Side-chain substitutions in a minibinder for a tail fiber assembly protein

The target was a tail fiber assembly protein from Enterobacteriaceae. Its binding site combined a helix bearing hydrophobic and charged side chains, a proline-rich loop and a tyrosine-lined patch.

Target sequence: MKANKYVYSPTENAFYPVEMHDVYESAGSWPDDTVDVKDSVYAEFGAKTPPEGKQRVAGKNGRPVWVAAPAPDAEMLVAIAESERKRLMASTSERIEWLTAALEDGDISEAESAELEAQRAYRTALRRLDLTAPKIKWPEVPRSVA

Starting minibinder, 63 residues: MKKYFLTQFKFEDLPEEYKEFVELLKKEPGMKIELSDGTKFSLQPVRLPDGKLVYTAIIEEKN

In silico complex, binder last:
Amino acid sequence: MKANKYVYSPTENAFYPVEMHDVYESAGSWPDDTVDVKDSVYAEFGAKTPPEGKQRVAGKNGRPVWVAAPAPDAEMLVAIAESERKRLMASTSERIEWLTAALEDGDISEAESAELEAQRAYRTALRRLDLTAPKIKWPEVPRSVA
Amino acid sequence: MKKYFLTQFKFEDLPEEYKEFVELLKKEPGMKIELSDGTKFSLQPVRLPDGKLVYTAIIEEKN
Repeated sequence: MKANKYVYSPTENAFYPVEMHDVYESAGSWPDDTVDVKDSVYAEFGAKTPPEGKQRVAGKNGRPVWVAAPAPDAEMLVAIAESERKRLMASTSERIEWLTAALEDGDISEAESAELEAQRAYRTALRRLDLTAPKIKWPEVPRSVA
Repeated sequence: MKKYFLTQFKFEDLPEEYKEFVELLKKEPGMKIELSDGTKFSLQPVRLPDGKLVYTAIIEEKN
């Protein structure tokens, strides 16, 4: 029989590593209400991103459960979309710079030239996205040739 | 699938492109972010022995 690696505190809505129990106890911060949980419960509720639209809370039996999460703030959703566009823009711009240098050196293959056109179209599509739309239609990332 | 667990935020190990999303999550720690390529971010609260609340970032990439 395998010892579980974590306990759950319903009051704190948090997992505590069993291997650090003595450290927490010495500091006076080990919770009074621990519930033993299987490693699979920790894996689902403490070590993975939540299911879509869900948040973790303590259930009536003191064990973690998924419940509906509040809707995200619209301003935050725009900020996330702006950061995602920035990330994608950085990636495609780096690739375009590499391909453009090959073109200027006369060292571009036919496949690379086709990719350059695709990457430029992709970058234009990114720049023109409406990031305030309820569902953002992210353009498909072009494949990079070897 | 590659996961990053950033106990106490080891930023030098985090890919640079992910740092901005972790910073956004700190503003709403109960939130989940999913990027256009399916990469998922969330924060998990961790109580340190000294009683401080910190967050571990969970980042799930596709291969």

The site's main helix included Met76 to Arg87, its loop Ala47 to Glu52, and its patch Glu12, Tyr16 and Tyr24. Each round was built on and compared with the current lead, initially the starting design. All structures and binding changes were computed, and none was confirmed by experiment.

Round 1. Swapped into the current lead, K32Y and I33L impaired predicted binding. The binder's loop residue Lys32 had rested against target Thr49 and Pro50 and hydrogen-bonded to the Pro50 backbone, whereas tyrosine lay against target Glu52. Leu33, in the binder's second strand, still met target Ile80, so the lost loop contacts seemed the likelier cause.

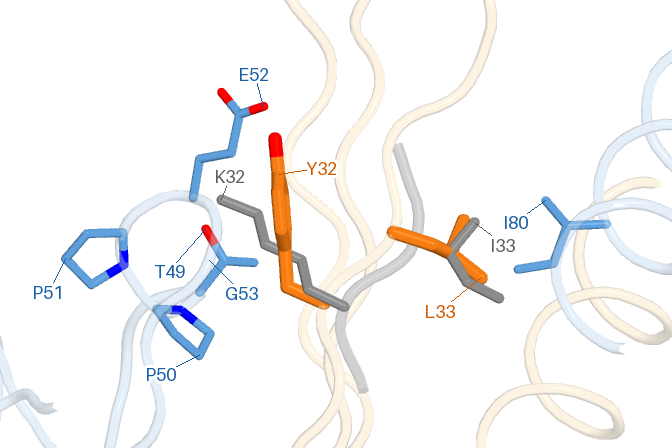
K32Y and I33L near target Thr49, Pro50, Glu52 and Ile80, with old side chains gray, new ones orange and target residues blue. These views use one predicted model apiece and draw its polar contacts as dashes; the text follows the consensus of the predictions, so the two can differ.

Round 2. The R47L and L48Y variant was predicted to be a far weaker binder than the current lead. In the binder's third strand, Leu47 kept arginine's contact with target Tyr16 and its backbone hydrogen bond to Tyr24, but lost the salt bridge to Glu12. Binder position 48 stayed peripheral, suggesting that the missing charge mattered most.

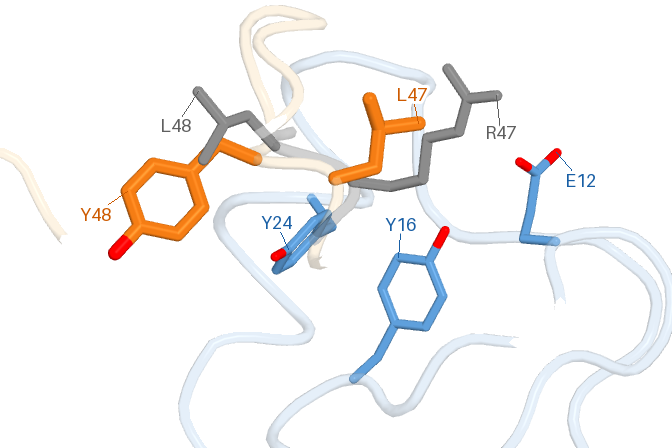
R47L and L48Y beside target Glu12, Tyr16 and Tyr24.

Round 3. R47A with L48E came out a loser for predicted binding. Binder Ala47 retained the backbone bond to target Tyr24 but reached neither Glu12 nor Tyr16, while binder Glu48 only grazed the surface. The contacts did not explain why this cost less than the previous pair.

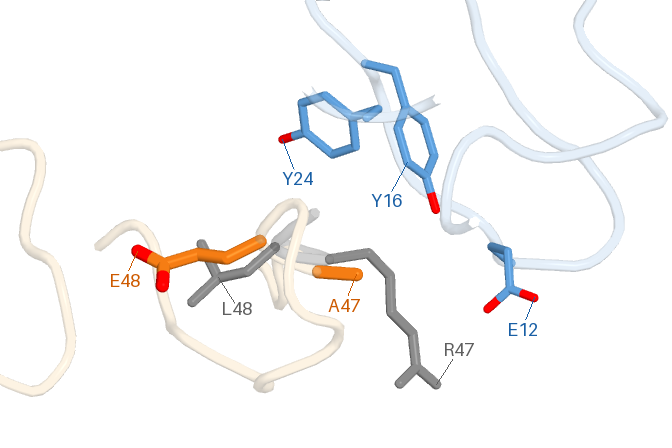
R47A and L48E beside target Glu12, Tyr16 and Tyr24.

Round 4. E20D with L53K improved predicted binding. In the binder's helix, the shorter Asp20 kept the salt bridge to target Lys86 but let go of Ser83. Position 53, in the fourth strand, made no lasting contact before or after. Binder Ile58 gained contact with target Thr49, and binder Lys27 left target Met76. These shifts did not readily explain the gain. Both substitutions were carried forward.

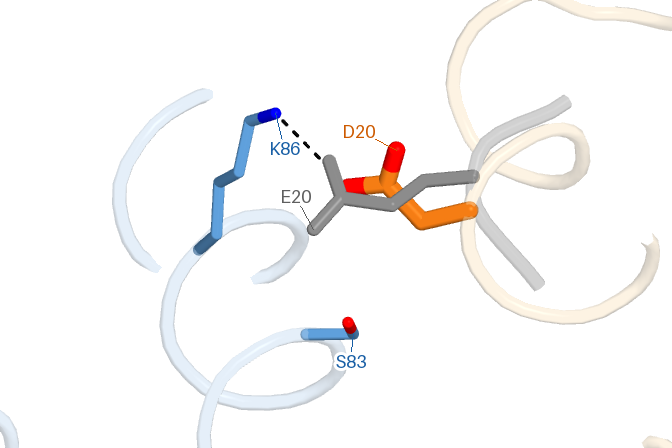
E20D next to target Ser83 and Lys86.

Round 5. Introduced into the current lead, L48E and E60D impaired modelled binding. Glu60, in the binder's fourth strand, had hydrogen-bonded to both the backbone and side chain of target Thr49. Aspartate lost the backbone bond, plausibly because it is one carbon shorter. Binder Phe5 also left target Ala47, while position 48 remained marginal.

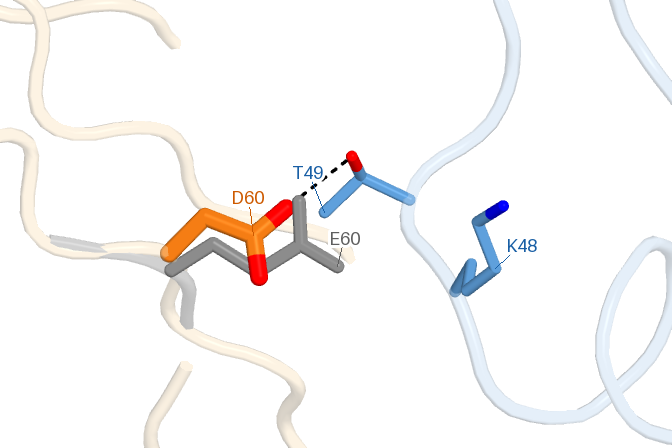
E60D next to target Lys48 and Thr49.

Round 6. The E28D and D37A variant was a weaker predicted binder than the current lead. Both substitutions shortened side chains in binder loops. Asp28 hardly reached target Met76, against which glutamate had rested, and Ala37 gave up the salt bridge to target Arg87. Either loss could have been responsible.

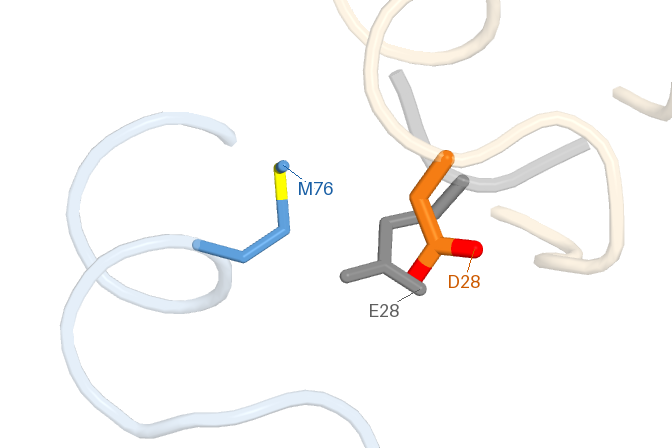
E28D beside target Met76.

Round 7. L6R with S36T came out about neutral for predicted binding. In a binder loop, Thr36 preserved serine's hydrogen bonds to target Glu84 and contact with Trp138, and added packing against Glu84. Position 6, in the first strand, had no stable partner either way, but nearby Lys3 and Phe5 lost their hold on target Ala47. Gains and losses may have cancelled, and the pair was not kept.

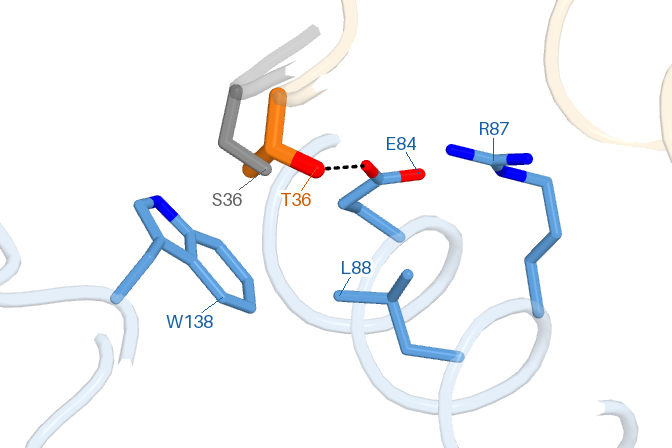
S36T among target Glu84, Arg87, Leu88 and Trp138.

Round 8. E17Q with M31L had essentially no effect on computed binding. In the binder's helix, Gln17 still lay against target Arg87, with a hydrogen bond replacing the salt bridge. In the following loop, Leu31 kept methionine's contacts with target Pro72 and Met76 but not Ile80. Both changes preserved much of the original chemistry, and neither was adopted here.

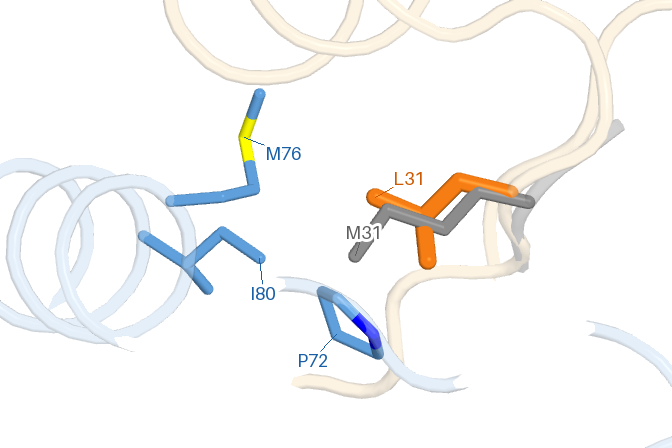
M31L near target Pro72, Met76 and Ile80.

Round 9. Placed in the current lead, D20K and M31K severely impaired predicted binding. The complex could not be modelled reliably, leaving only the old contacts as clues. Lysine at binder position 20 would have faced the like charge of target Lys86, and at 31 it would have brought a charge among the target's hydrophobic Pro72, Met76 and Ile80.

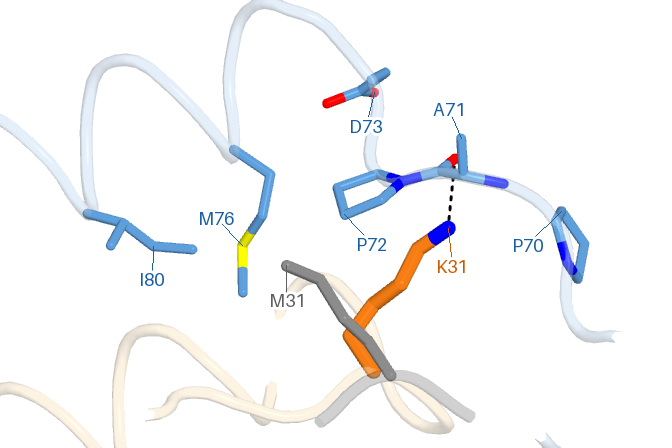
M31K with target Pro72, Asp73, Met76 and Ile80.

Round 10. The L35K and R47V variant was predicted to bind far more weakly than the current lead. Leu35, in the binder's second strand, had lain against target Glu84 and Arg87, and lysine put a positive charge beside that arginine. Binder Val47 touched target Glu12 but could not pair with its charge. Binder Lys53 picked up that salt bridge, yet those to target Lys86 and Arg87 from binder Asp20 and Asp37 disappeared, suggesting widely disturbed charge pairing.

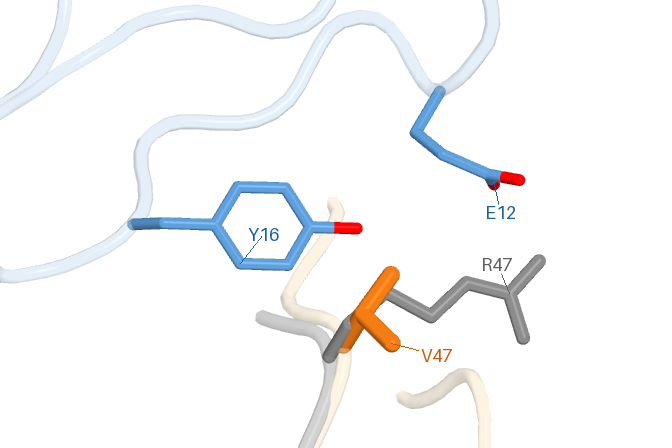
R47V beside target Glu12 and Tyr16.

Round 11. M31Y with P49F was a loser for modelled binding. Binder Tyr31 kept only target Pro72 of methionine's partners. Binder Pro49, also in a loop, had fitted against target Val23 and Tyr24, with a backbone bond to Ser29. Phenylalanine met target Ala27 instead, and binder Arg47 lost its bond to Tyr24. The aromatic rings may have been too bulky.

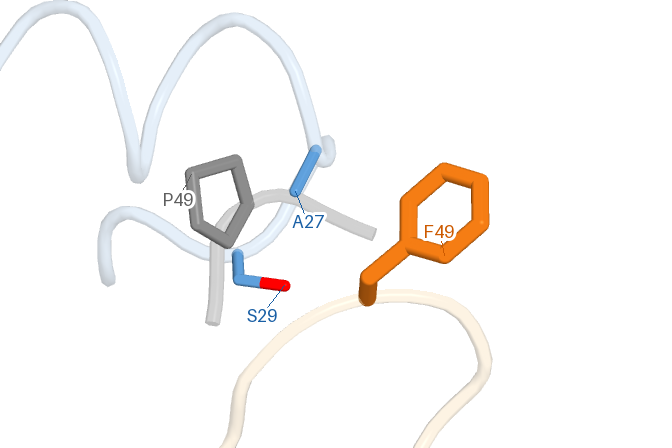
P49F near target Ala27 and Ser29, with the old binder laid onto the new pose.

Round 12. F41H with I58F weakened predicted binding. In the binder's third strand, position 41 lost a faint contact with target Thr49. In the fourth, Phe58 covered target Ala47, Lys48 and Thr49, as isoleucine had. Binder Phe5 and Lys40 slipped off that loop while other contacts formed, leaving no clear cause.

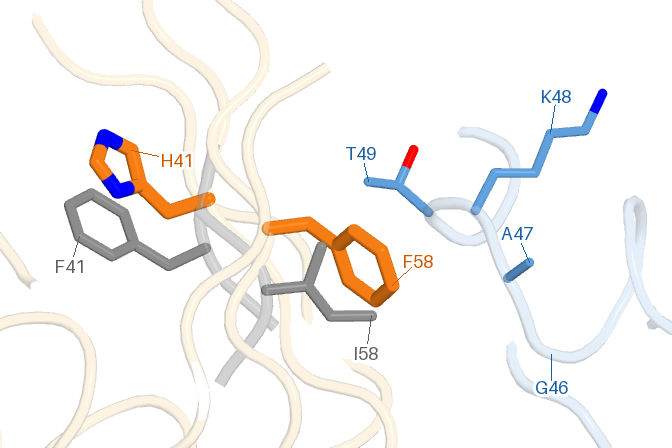
I58F and F41H along target Gly46, Ala47, Lys48 and Thr49.

Round 13. Swapped into the current lead, L48M and E60A impaired computed binding. Binder Met48 stayed at the fringe, while Ala60 could not form glutamate's hydrogen bonds to target Thr49. Binder Lys3, Phe5 and Lys40 also lost contacts with that loop, suggesting that Glu60 had helped seat the strands there.

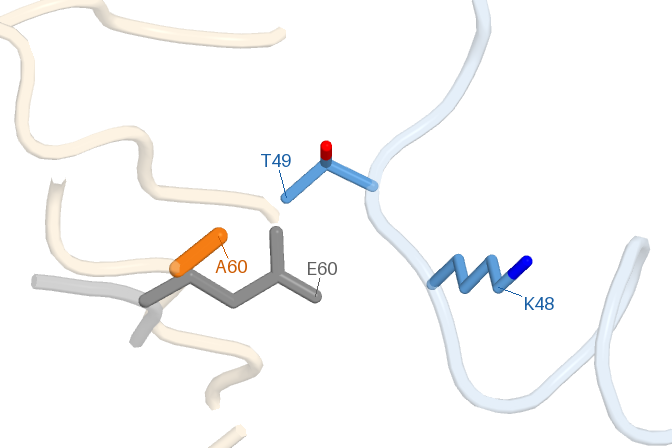
E60A next to target Lys48 and Thr49.

Round 14. The G30Y and E60S variant was a weaker predicted binder than the current lead. In a binder loop, Tyr30 leaned on target Gln55, which glycine had only brushed, but neighbouring Met31 left target Ile80. Binder Ser60, though polar, was apparently too short to bond with target Thr49, and the first strand's contacts rearranged.

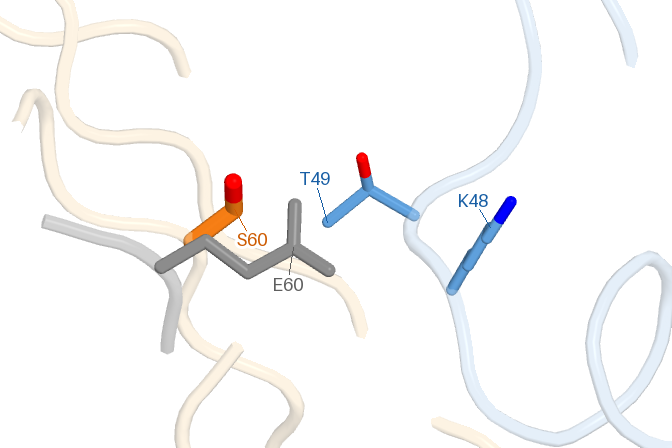
E60S next to target Lys48 and Thr49.

Round 15. D37P with L48I came out a heavy loser for predicted binding. Binder Pro37 exchanged the salt bridge to target Arg87 for contact with Trp138, while binder position 48 remained peripheral. Binder Leu24 and Met31 also left target Met76, so proline's rigid backbone may have disturbed the fit beyond its own loop.

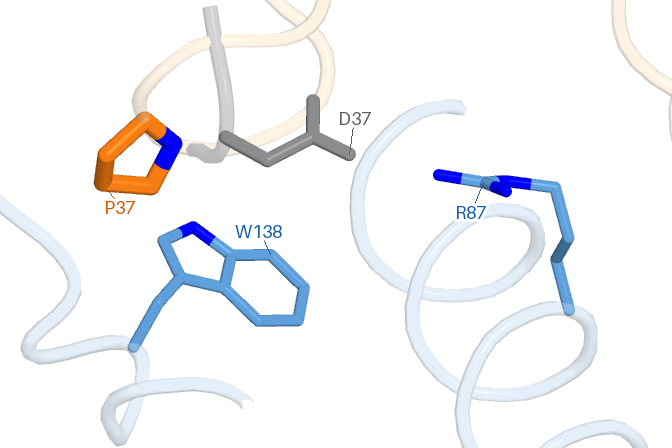
D37P near target Arg87 and Trp138.

Round 16. M31L with S36T improved predicted binding. Binder Thr36 again kept serine's interactions and added packing against target Glu84, plausibly through its extra methyl group. Binder Leu31 retained target Pro72 but lost Met76 and Ile80. Each substitution had appeared in a neutral pair, so neither could take sole credit. Both were carried forward.

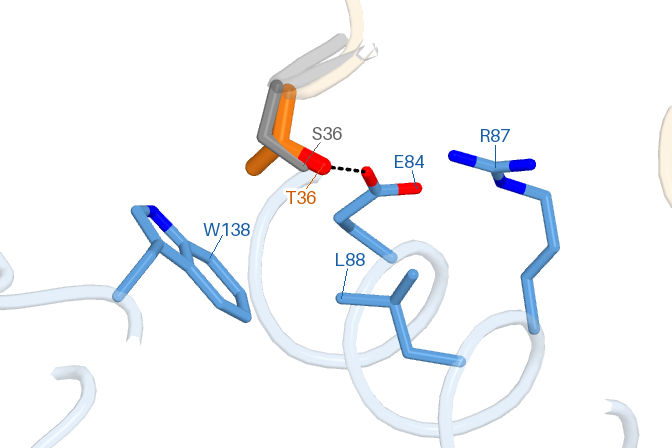
S36T among target Glu84, Arg87, Leu88 and Trp138.

Round 17. Introduced into the current lead, K32V and E60D impaired modelled binding. Binder Val32 lay against target Thr49 and Pro50 without lysine's hydrogen bond to the Pro50 backbone, and binder Asp60 scarcely reached Thr49. The loss of polar anchors on this loop was the probable cause.

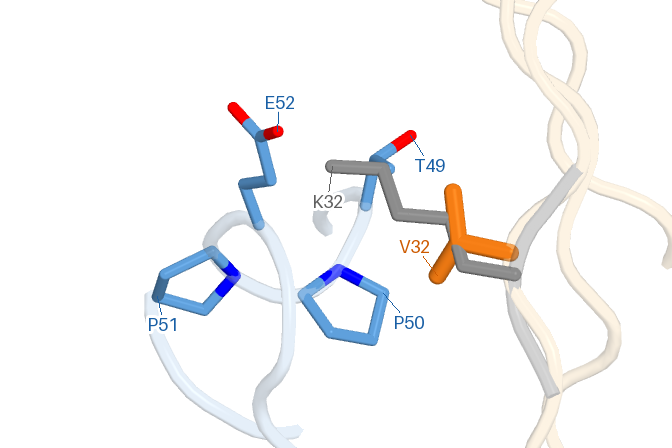
K32V along target Thr49, Pro50, Pro51 and Glu52.

Round 18. The L6R and K32V variant was predicted to bind more weakly than the current lead. Binder Val32 again lacked the bond to target Pro50. Binder Arg6 only skimmed target Ala47, from which binder Lys3 and Phe5 withdrew, as in round 7. Either substitution could have contributed.

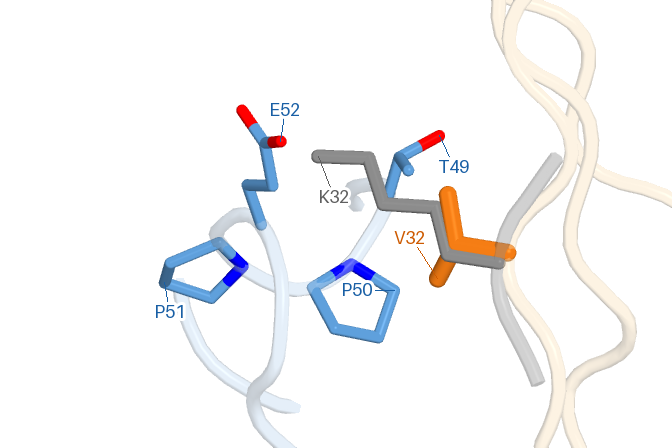
K32V beside the target loop from Thr49 to Glu52.

The best design came from round 16 and carried E20D, M31L, S36T and L53K. It was predicted to bind far better than the start, with a confidently modelled interface.

Final sequence: MKKYFLTQFKFEDLPEEYKDFVELLKKEPGLKIELTDGTKFSLQPVRLPDGKKVYTAIIEEKN

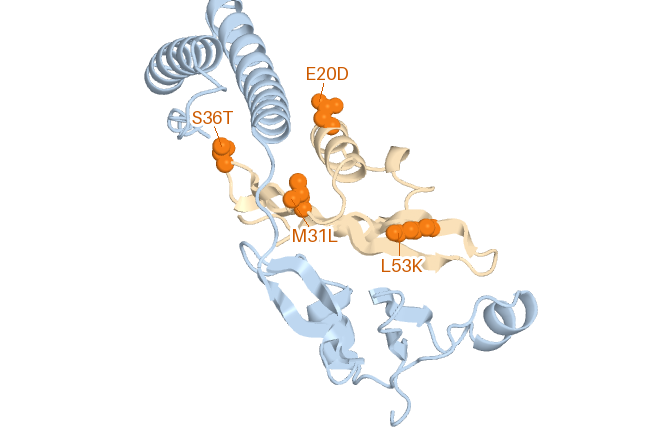
The final complex, with the target pale blue, the binder pale orange and side chains that differ from the start as orange spheres.

Along the target's main helix, the predictions favored acidic binder residues, Asp20 and Asp37, opposite Lys86 and Arg87, beside a hydrophobic face formed by binder Phe21, Leu24, Ile33 and Leu35. They also favored the combination of an aliphatic Leu31 against target Pro72 and a hydroxyl-bearing Thr36 against target Glu84. At the target's loop, they preferred the binder's long, hydrogen-bonding Lys32 and Glu60, with Phe5 and Ile58 packed alongside. At the tyrosine patch, they preferred the binder's positive Arg47, paired with target Glu12, and its compact Pro49.

Because substitutions came in pairs, these preferences remained inferences. The predictions argued against removing the charge at binder position 37 or 47, shortening Glu60, replacing Lys32 with a hydrophobic residue, placing lysine at 20, 31 or 35, and adding aromatic bulk at 31, 49 or 58.